Biochemist: How does a binder grip a surface where acidic side chains lie beside a tryptophan and an exposed stretch of strand? That is the problem posed by this site on a PilZ domain-containing protein from Pseudomonadota.

The target sequence is: MIHDIPSISERRQSPRYSLKLAIELVLPDNSILNVTTRNISGSGLQIVCDRWATEAIEPRGIQNHALSDLRLKVITDLSVAGETKKLYANCRIMSAQRMSQDEFILNLAFIDFDNGTEKNLDAFFNQHVQKKTLLSAVV

The starting minibinder is: DEAFFDRAFRLLQRVARRYGSRAGWLALNQIYRAYRDEHGITPYMFRRARRLRRRFRAWLDSQ

Predicted complex (target, then binder):
């Protein structure tokens, strides 16, 4: 039966789920931005930012400096087993790509989590693996 | 234009007083995006939006 499990890597570092979540970013100056994700994984997420968001994050230019010292807190709701669970994640910015005049993709990596909410992220992914395994077994 | 950003600042203060600082920040994001959608993306818009953001943060810090 284990052979019916989808090829989602057990290494978890790579698998990304295409998912559009509304998230709040808490910036170092404690201001708050609302953006959306493009995808999420066990190790990080991609966010879609407009130019307003990127300027608030880094006024000196998001593509013109070292990003490794920037920290953002991500706050979002995850649906786990029909319940809404919070995720509080501290992130670093790994890269920023400009897609257009008003669209940027930022790659964020999780550093750590607050209030033990990493269990909610783990549960979120585990339910997706379980759904996919069940569907594969029926086919 | 200057009158708009002054009205925006007073609105942000009202929202923050009534619903908390988080609501104020979310309102600021909405105001910026509404203005952008109406008037486009210009250097003037970014200067005024940056000034509004800084002014609001300073006011919050003083509360």
């Amino acid at each position: 039966m284990i052979h019916d499990i989808p090829s989602i890597s057990e290494r978890r570092q790579s698998p990304r789920y295409s998912l559009k979540l509304a998230i709040e970013l808490v910036l170092p100056d404690n201001s708050i931005l609302n953006v959306t994700t493009r995808n999420i994984s066990g190790s990080g997420l991609q966010i879609v930012c407009d130019r307003w968001a990127t300027e608030a994050i880094e006024p000196r230019g998001i593509q013109n400096h070292a990003l490794s010292d920037l920290r953002l807190k991500v706050i979002t709701d995850l649906s786990v087993a029909g319940e809404t669970k919070k995720l509080y994640a501290n992130c670093r910015i790994m890269s920023a790509q400009r897609m257009s005049q008003d669209e940027f993709i930022l790659n964020l990596a999780f550093i750590d989590f607050d209030n033990g909410t990493e269990k909610n992220l783990d549960a979120f992914f585990n339910q997706h693996v379980q759904k996919k395994t069940l569907l594969s077994a029926v086919v | 234009d200057e009158a708009f950003f002054d009205r925006a600042f007073r609105l942000l203060q009202r929202v923050a007083r009534r619903y908390g600082s988080r609501a104020g920040w979310l309102a600021l994001n909405q105001i910026y995006r509404a203005y952008r959608d109406e008037h486009g993306i210009t250097p003037y818009m970014f200067r005024r939006a940056r000034r509004l953001r800084r002014r609001f943060r300073a006011w919050l810090d003083s509360q």

Structural biologist: Charged and polar groups need partners to replace the water they give up, while nonpolar surfaces need a close fit. Every effect on binding that I describe, like every structure, is computed by a model rather than measured in a laboratory. Each variant is built on the best design so far, the baseline, and compared with it.

Biochemist: Take the binder swap R36→M, in helix 2. The arginine forms salt bridges with the target's D50 and D102.

Structural biologist: Predicted binding is much weaker. M36 finds no lasting partner, probably because methionine keeps much of the length but none of the charge that suits these loop aspartates.

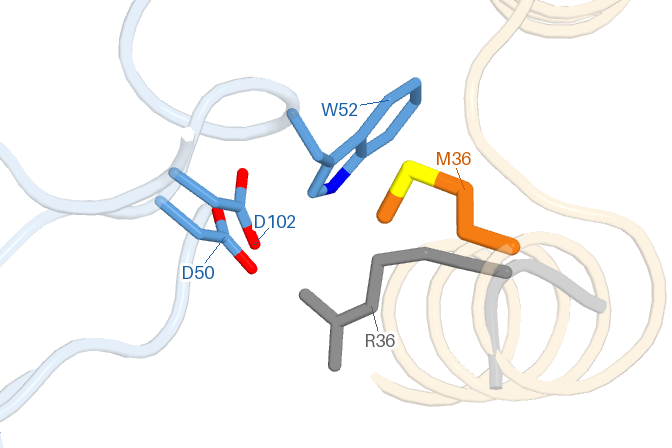
R36→M near target D50 and D102, with the old side chain gray, the new one orange and target residues blue. Throughout, dashed lines are the polar contacts of just the one model drawn; the text follows the consensus of the predictions, so the two can differ.

Biochemist: What about I41→Y + F46→Y? I41, in a binder loop, rests against target D102, and F46 in helix 3 against R51 and E55.

Structural biologist: The pair is expected to hurt considerably. Both tyrosines hydrogen-bond to D102, but position 46 loses E55, and binder R53 leaves target W52. The new bonds may not repay the lost packing, though neither swap can be blamed alone.

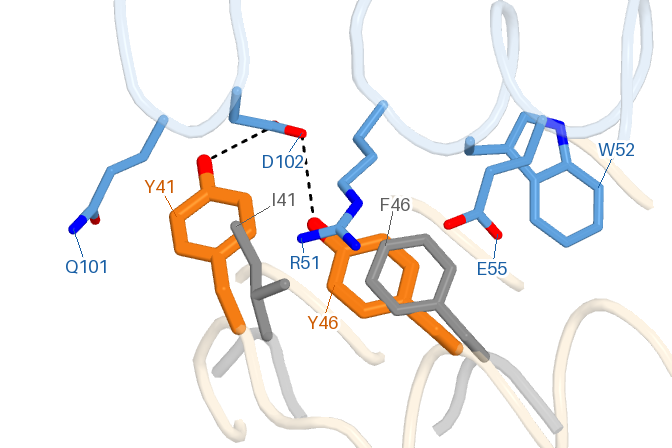
I41→Y + F46→Y with target R51, E55 and D102.

Biochemist: Binder R22, in helix 2, lies against target E24 and I32 and pairs with the charge of E24. What does R22→M do?

Structural biologist: It is predicted to diminish binding sharply, and the binder can no longer be placed reliably. Methionine could still offer packing, which suggests that the salt bridge is the important part.

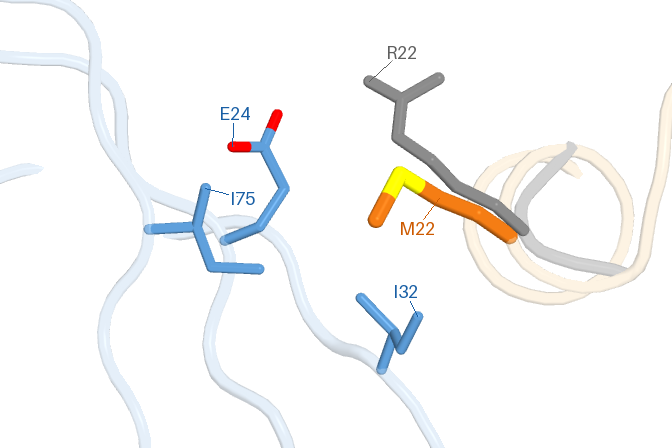
R22→M with target E24 and I32.

Biochemist: And W25→Y + N29→F, in the same helix? W25 covers target S31 and I32. N29 touches target L33 and hydrogen-bonds to N34, W52 and the backbone of I32.

Structural biologist: This variant underperforms badly in silico, with no dependable bound arrangement. Phenylalanine cannot make the amide's hydrogen bonds, a plausible cause, but the smaller ring at 25 may contribute.

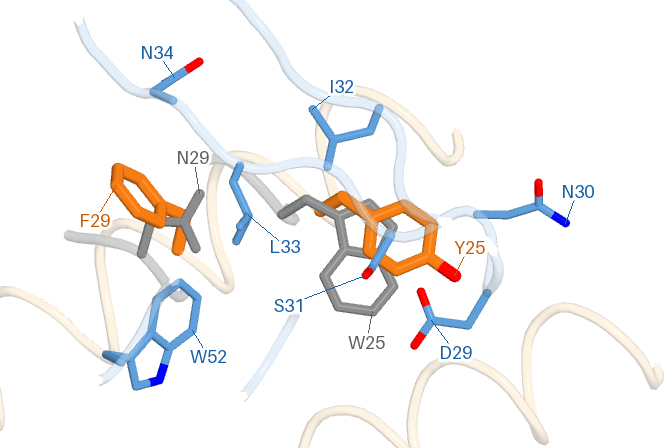
W25→Y + N29→F with target S31, I32, N34 and W52.

Biochemist: R22→Y + L26→F changes the binder's partner for E24 and I32, along with a helix 2 leucine that leans on target N34. How does it fare?

Structural biologist: Predicted binding is far weaker. The complex is too uncertain to read contacts from. Losing the charge at 22 again may be enough, although a ring at 26 could also crowd the strand.

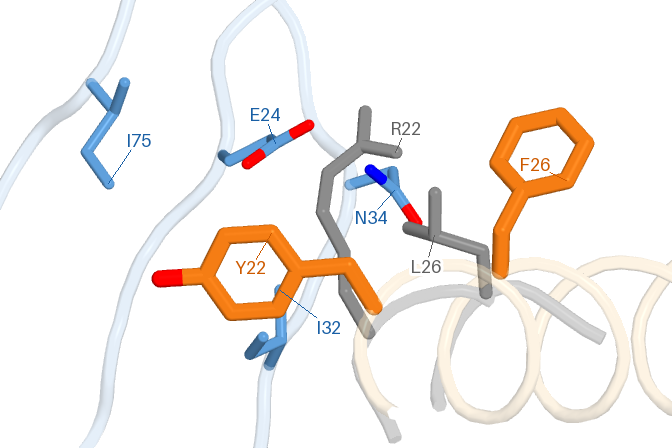
R22→Y + L26→F with target E24, I32 and N34.

Biochemist: Consider A27→F + R53→L. Binder A27, in helix 2, has no regular target contact. R53, in helix 3, hydrogen-bonds to target S31 and lies against W52 and A56.

Structural biologist: Together they are predicted to be very damaging, and no convincing complex emerges. A bulky residue at 27 might disturb the binder's own fold, or leucine might fit poorly at 53.

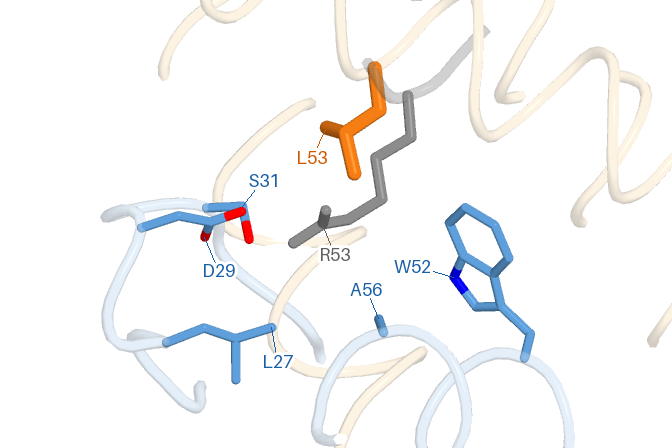
R53→L near target S31, W52 and A56, with the variant overlaid on the earlier design's pose.

Biochemist: Binder R33, in helix 2, hydrogen-bonds to the backbone and side chain of target N34 and forms a salt bridge with D50. What happens with R33→D?

Structural biologist: It is expected to hurt greatly. D33 holds no steady contact, binder L26 loses N34, and N29 loses L33 and W52, although binder Y32 gains a hydrogen bond to D50. Aspartate is probably too short for the strand and repelled by D50.

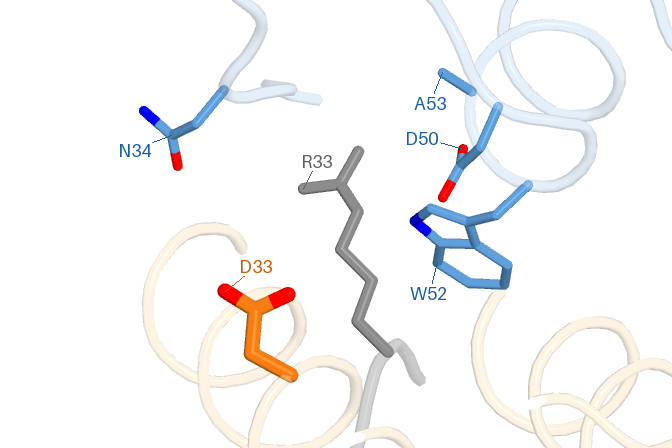
R33→D with target N34 and D50.

Biochemist: What about R53→A alone, trimming the binder side chain that reaches S31, W52 and A56?

Structural biologist: Predicted binding is much stronger, and this becomes the baseline. A53 only grazes W52, but binder R50 trades its salt bridge with target E55 for packing against W52 and A56, and binder R57 adds a hydrogen bond to the backbone of D29. Removing the long side chain seems to let its neighbors settle onto the target.

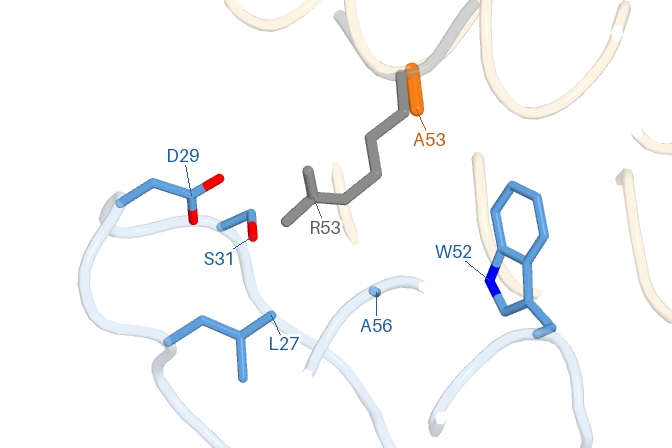
R53→A with target S31, W52 and A56.

Biochemist: From there, how does A53→D + R57→K do? A53 skims target W52, while R57, further along helix 3, holds target D29 through charge, packing and that backbone bond.

Structural biologist: The combination is predicted to diminish binding severely, leaving the binder without a settled position. A carboxylate beside the tryptophan may be costly to bury, and lysine may not reproduce arginine's hold on D29. Either could be responsible.

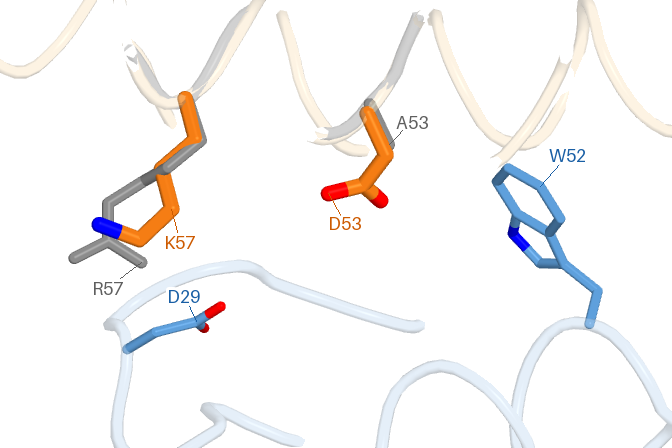
A53→D + R57→K near target D29 and W52, with the variant overlaid on the earlier design's pose.

Biochemist: And R33→Y, replacing the binder's link to N34 and D50?

Structural biologist: It is predicted to be tolerated, with about no change, so the baseline keeps arginine. Y33 hydrogen-bonds to D50 and packs against it and W52. That may offset the lost bonds to N34 and the contacts that binder L26, N29 and R36 lose with N34, L33 and D102, respectively.

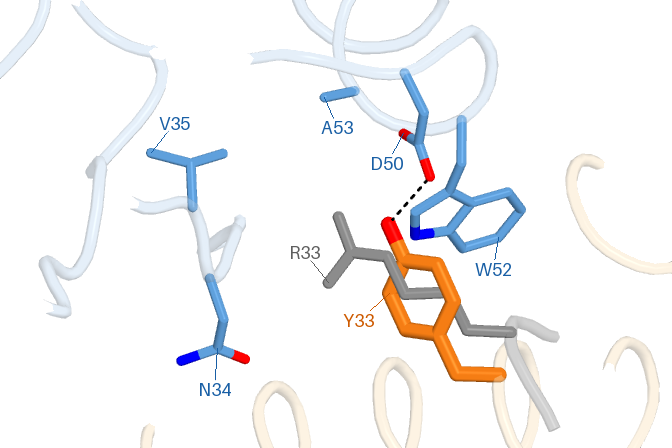
R33→Y with target N34, D50 and W52.

Biochemist: Y32→I + R33→H changes that same arginine and its helix 2 neighbor, which sits against target W52. What follows?

Structural biologist: Predicted binding is much weaker. Binder I32 still meets W52 and H33 hydrogen-bonds to D50, but positions 26, 29 and 33 all lose contacts with target N34. Binder R50 shifts from A56 back to E55, and I41 touches D102. I suspect that the loosened hold on the strand outweighs these gains.

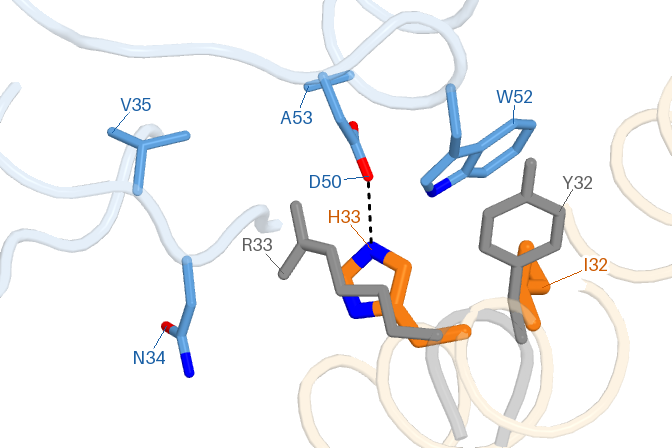
Y32→I + R33→H with target N34, D50 and W52.

Biochemist: In this baseline, binder F46 nestles against target R51, W52 and E55. What does F46→Y do by itself?

Structural biologist: It underperforms by a wide margin in silico. Y46 keeps R51 and W52 but loses E55, and the hydrogen bonds from binder N29 to N34 and from R57 to the D29 backbone disappear. Accommodating the hydroxyl may shift the whole binder.

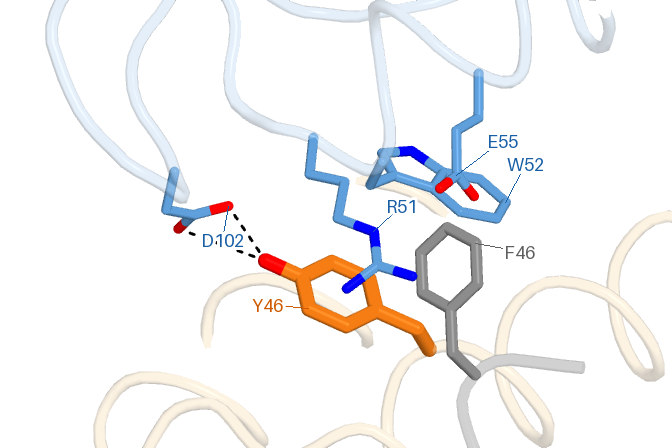
F46→Y with target R51, W52 and E55.

Biochemist: Suppose it comes as L28→M + F46→Y, also changing a helix 2 leucine that touches target W52?

Structural biologist: That is expected to hurt substantially too. M28 keeps W52, and Y46 retains the phenylalanine's partners while hydrogen-bonding to E55. Yet binder L26 loses N34, and R57 loses its backbone bond to D29. The hydroxyl appears unhelpful even with a partner, though methionine may share the blame.

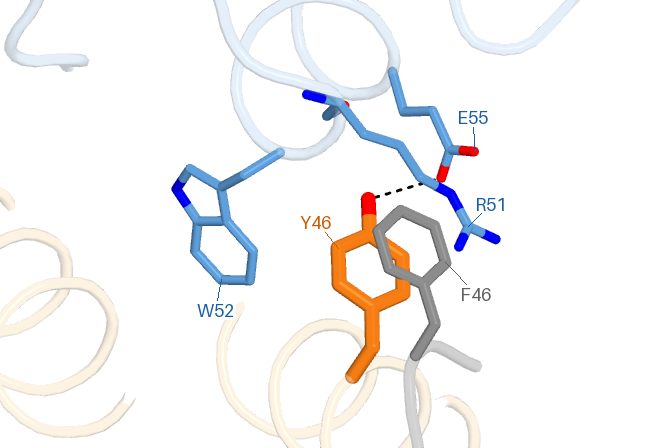
F46→Y in the paired variant, with target R51, W52 and E55.

Biochemist: Binder R50, in helix 3, now lies across target W52 and A56. How about R50→M?

Structural biologist: The swap is predicted to be highly damaging, with no trustworthy placement of the binder. The packing contacts alone don't explain that. Perhaps the positive charge matters near this acidic surface even without a steady salt bridge.

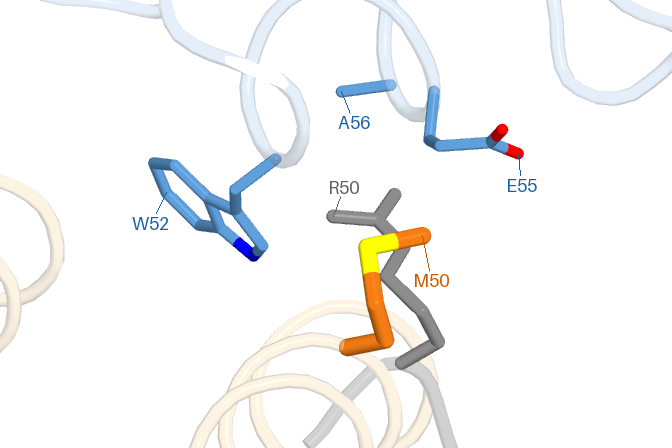
R50→M with target W52, E55 and A56.

Biochemist: What of R36→Y, where the binder's arginine pairs with D50 and D102?

Structural biologist: Predicted binding is far weaker, and the docking becomes uncertain. As with methionine, a neutral side chain apparently cannot replace a cation between these carboxylates.

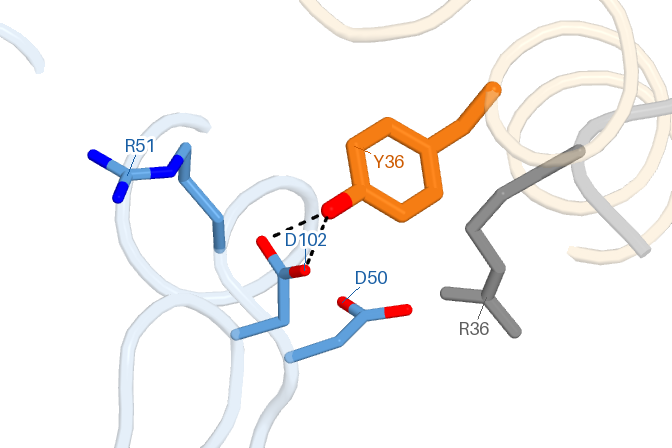
R36→Y with target D50 and D102.

Biochemist: Take E2→D + A49→F. Binder E2, in helix 1, has no persistent target contact, and A49, in helix 3, touches target W52.

Structural biologist: The pair is predicted to boost binding, and both swaps join the baseline. D2 still has no steady partner, while F49 packs against W52. A larger ring covering more of the tryptophan is the likely reason, but no variant separates the two swaps.

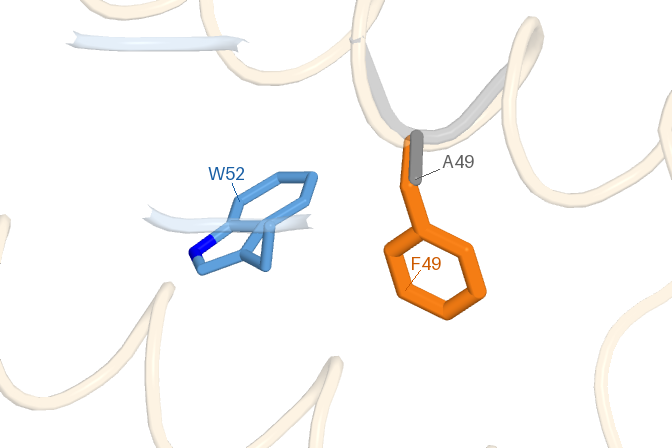
A49→F with target W52.

Biochemist: On this baseline, binder R33 still engages N34 and D50. What does R33→Y do here?

Structural biologist: This time it underperforms in silico. Y33 again hydrogen-bonds to D50 and lies against D50 and W52, while binder L26 loses N34 and N29 loses L33. Extra cover for W52 may be worth less with F49 present, though the contacts don't settle the difference.

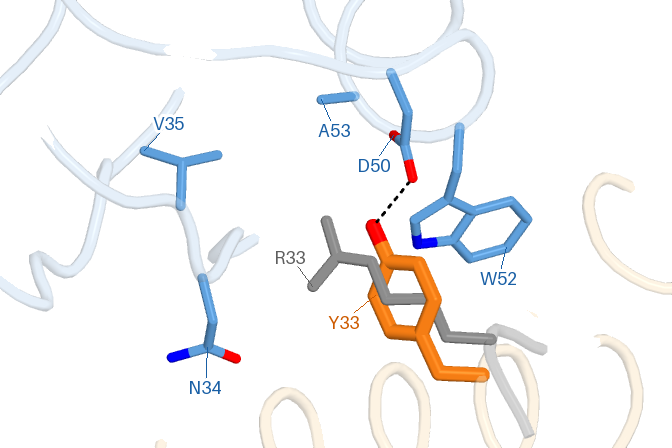
R33→Y with target N34, D50 and W52.

Biochemist: And R33→Y + R36→K, which also changes the binder arginine bridging D50 and D102?

Structural biologist: Predicted binding is weaker than the baseline's. Y33 behaves as before, with the same losses along the strand, and K36 pairs only with D102. Keeping the charge may explain why the drop is milder than with neutral residues at 36, although the backgrounds differ.

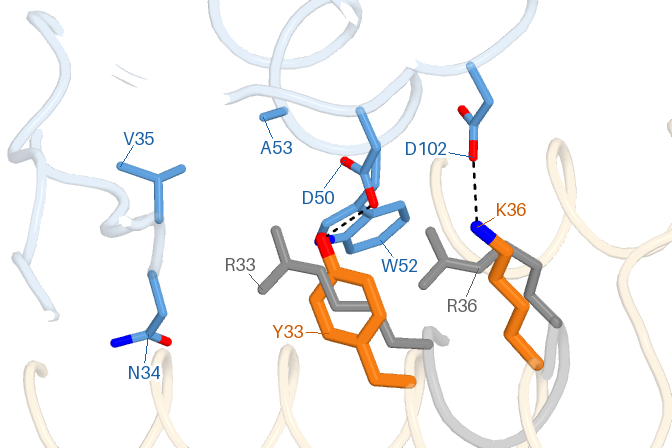
R33→Y + R36→K with target N34, D50, W52 and D102.

Biochemist: What about R33→V + R50→L? The first binder arginine holds N34 and D50, and the second rests on W52 and A56.

Structural biologist: They are predicted to diminish binding greatly, and no reliable interface remains. Valine cannot supply the polar contacts, and leucine, like methionine, removes the charge at 50, so both may contribute.

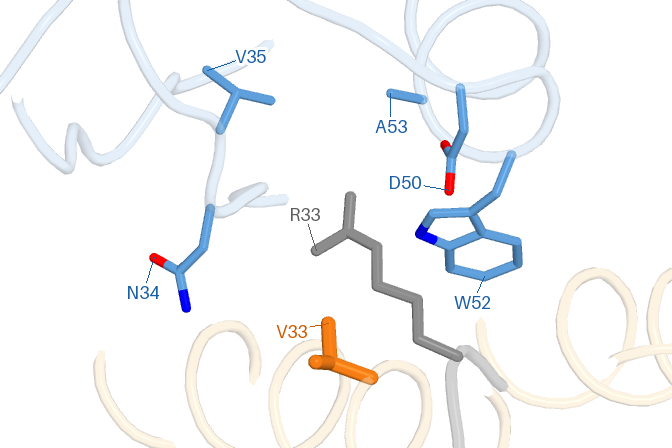
R33→V with target N34, D50 and W52.

Biochemist: Which design comes out best overall?

Structural biologist: The one carrying E2→D + A49→F + R53→A. Its predicted binding is much stronger than the starting design's, and its interface is modelled with confidence.

Its sequence is: DDAFFDRAFRLLQRVARRYGSRAGWLALNQIYRAYRDEHGITPYMFRRFRRLARRFRAWLDSQ

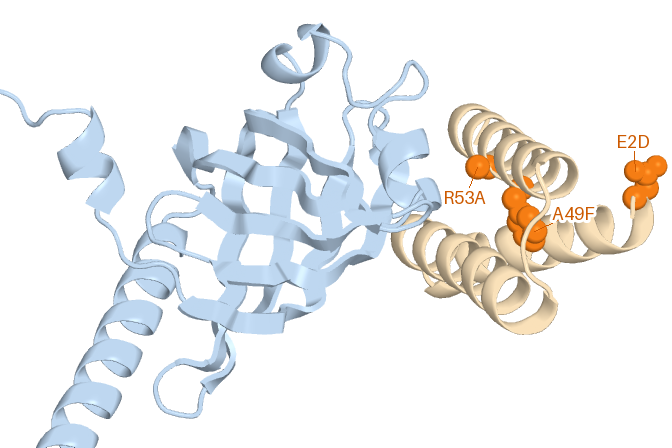
The whole final complex, with the target pale blue, the binder pale orange and the side chains changed from the start as orange spheres.

Biochemist: So what does this target want from a binder?

Structural biologist: The predictions favor arginines facing its acidic residues: binder R22 at E24, R33 at D50, R36 at D50 and D102, and R57 at D29. Along the target strand from S31 to N34, they favor hydrogen bonds from binder N29 and R33, flanked by packing from W25 and L26. Around target W52, they favor a largely nonpolar cradle of binder L28, Y32, F46 and F49, completed by R50, with a small alanine at 53. The evidence is less direct at 25, 26, 28, 29, 32, 49 and 57, which change only in pairs.

They argue against neutral replacements at 22, 36 and 50, an acid at 33, a hydroxyl on the ring at 46 and a long arginine at 53. Tyrosine at 33 is tolerated at best. Throughout, a new hydrogen bond tends not to improve predicted binding when the binder gives up part of its hold on the target strand.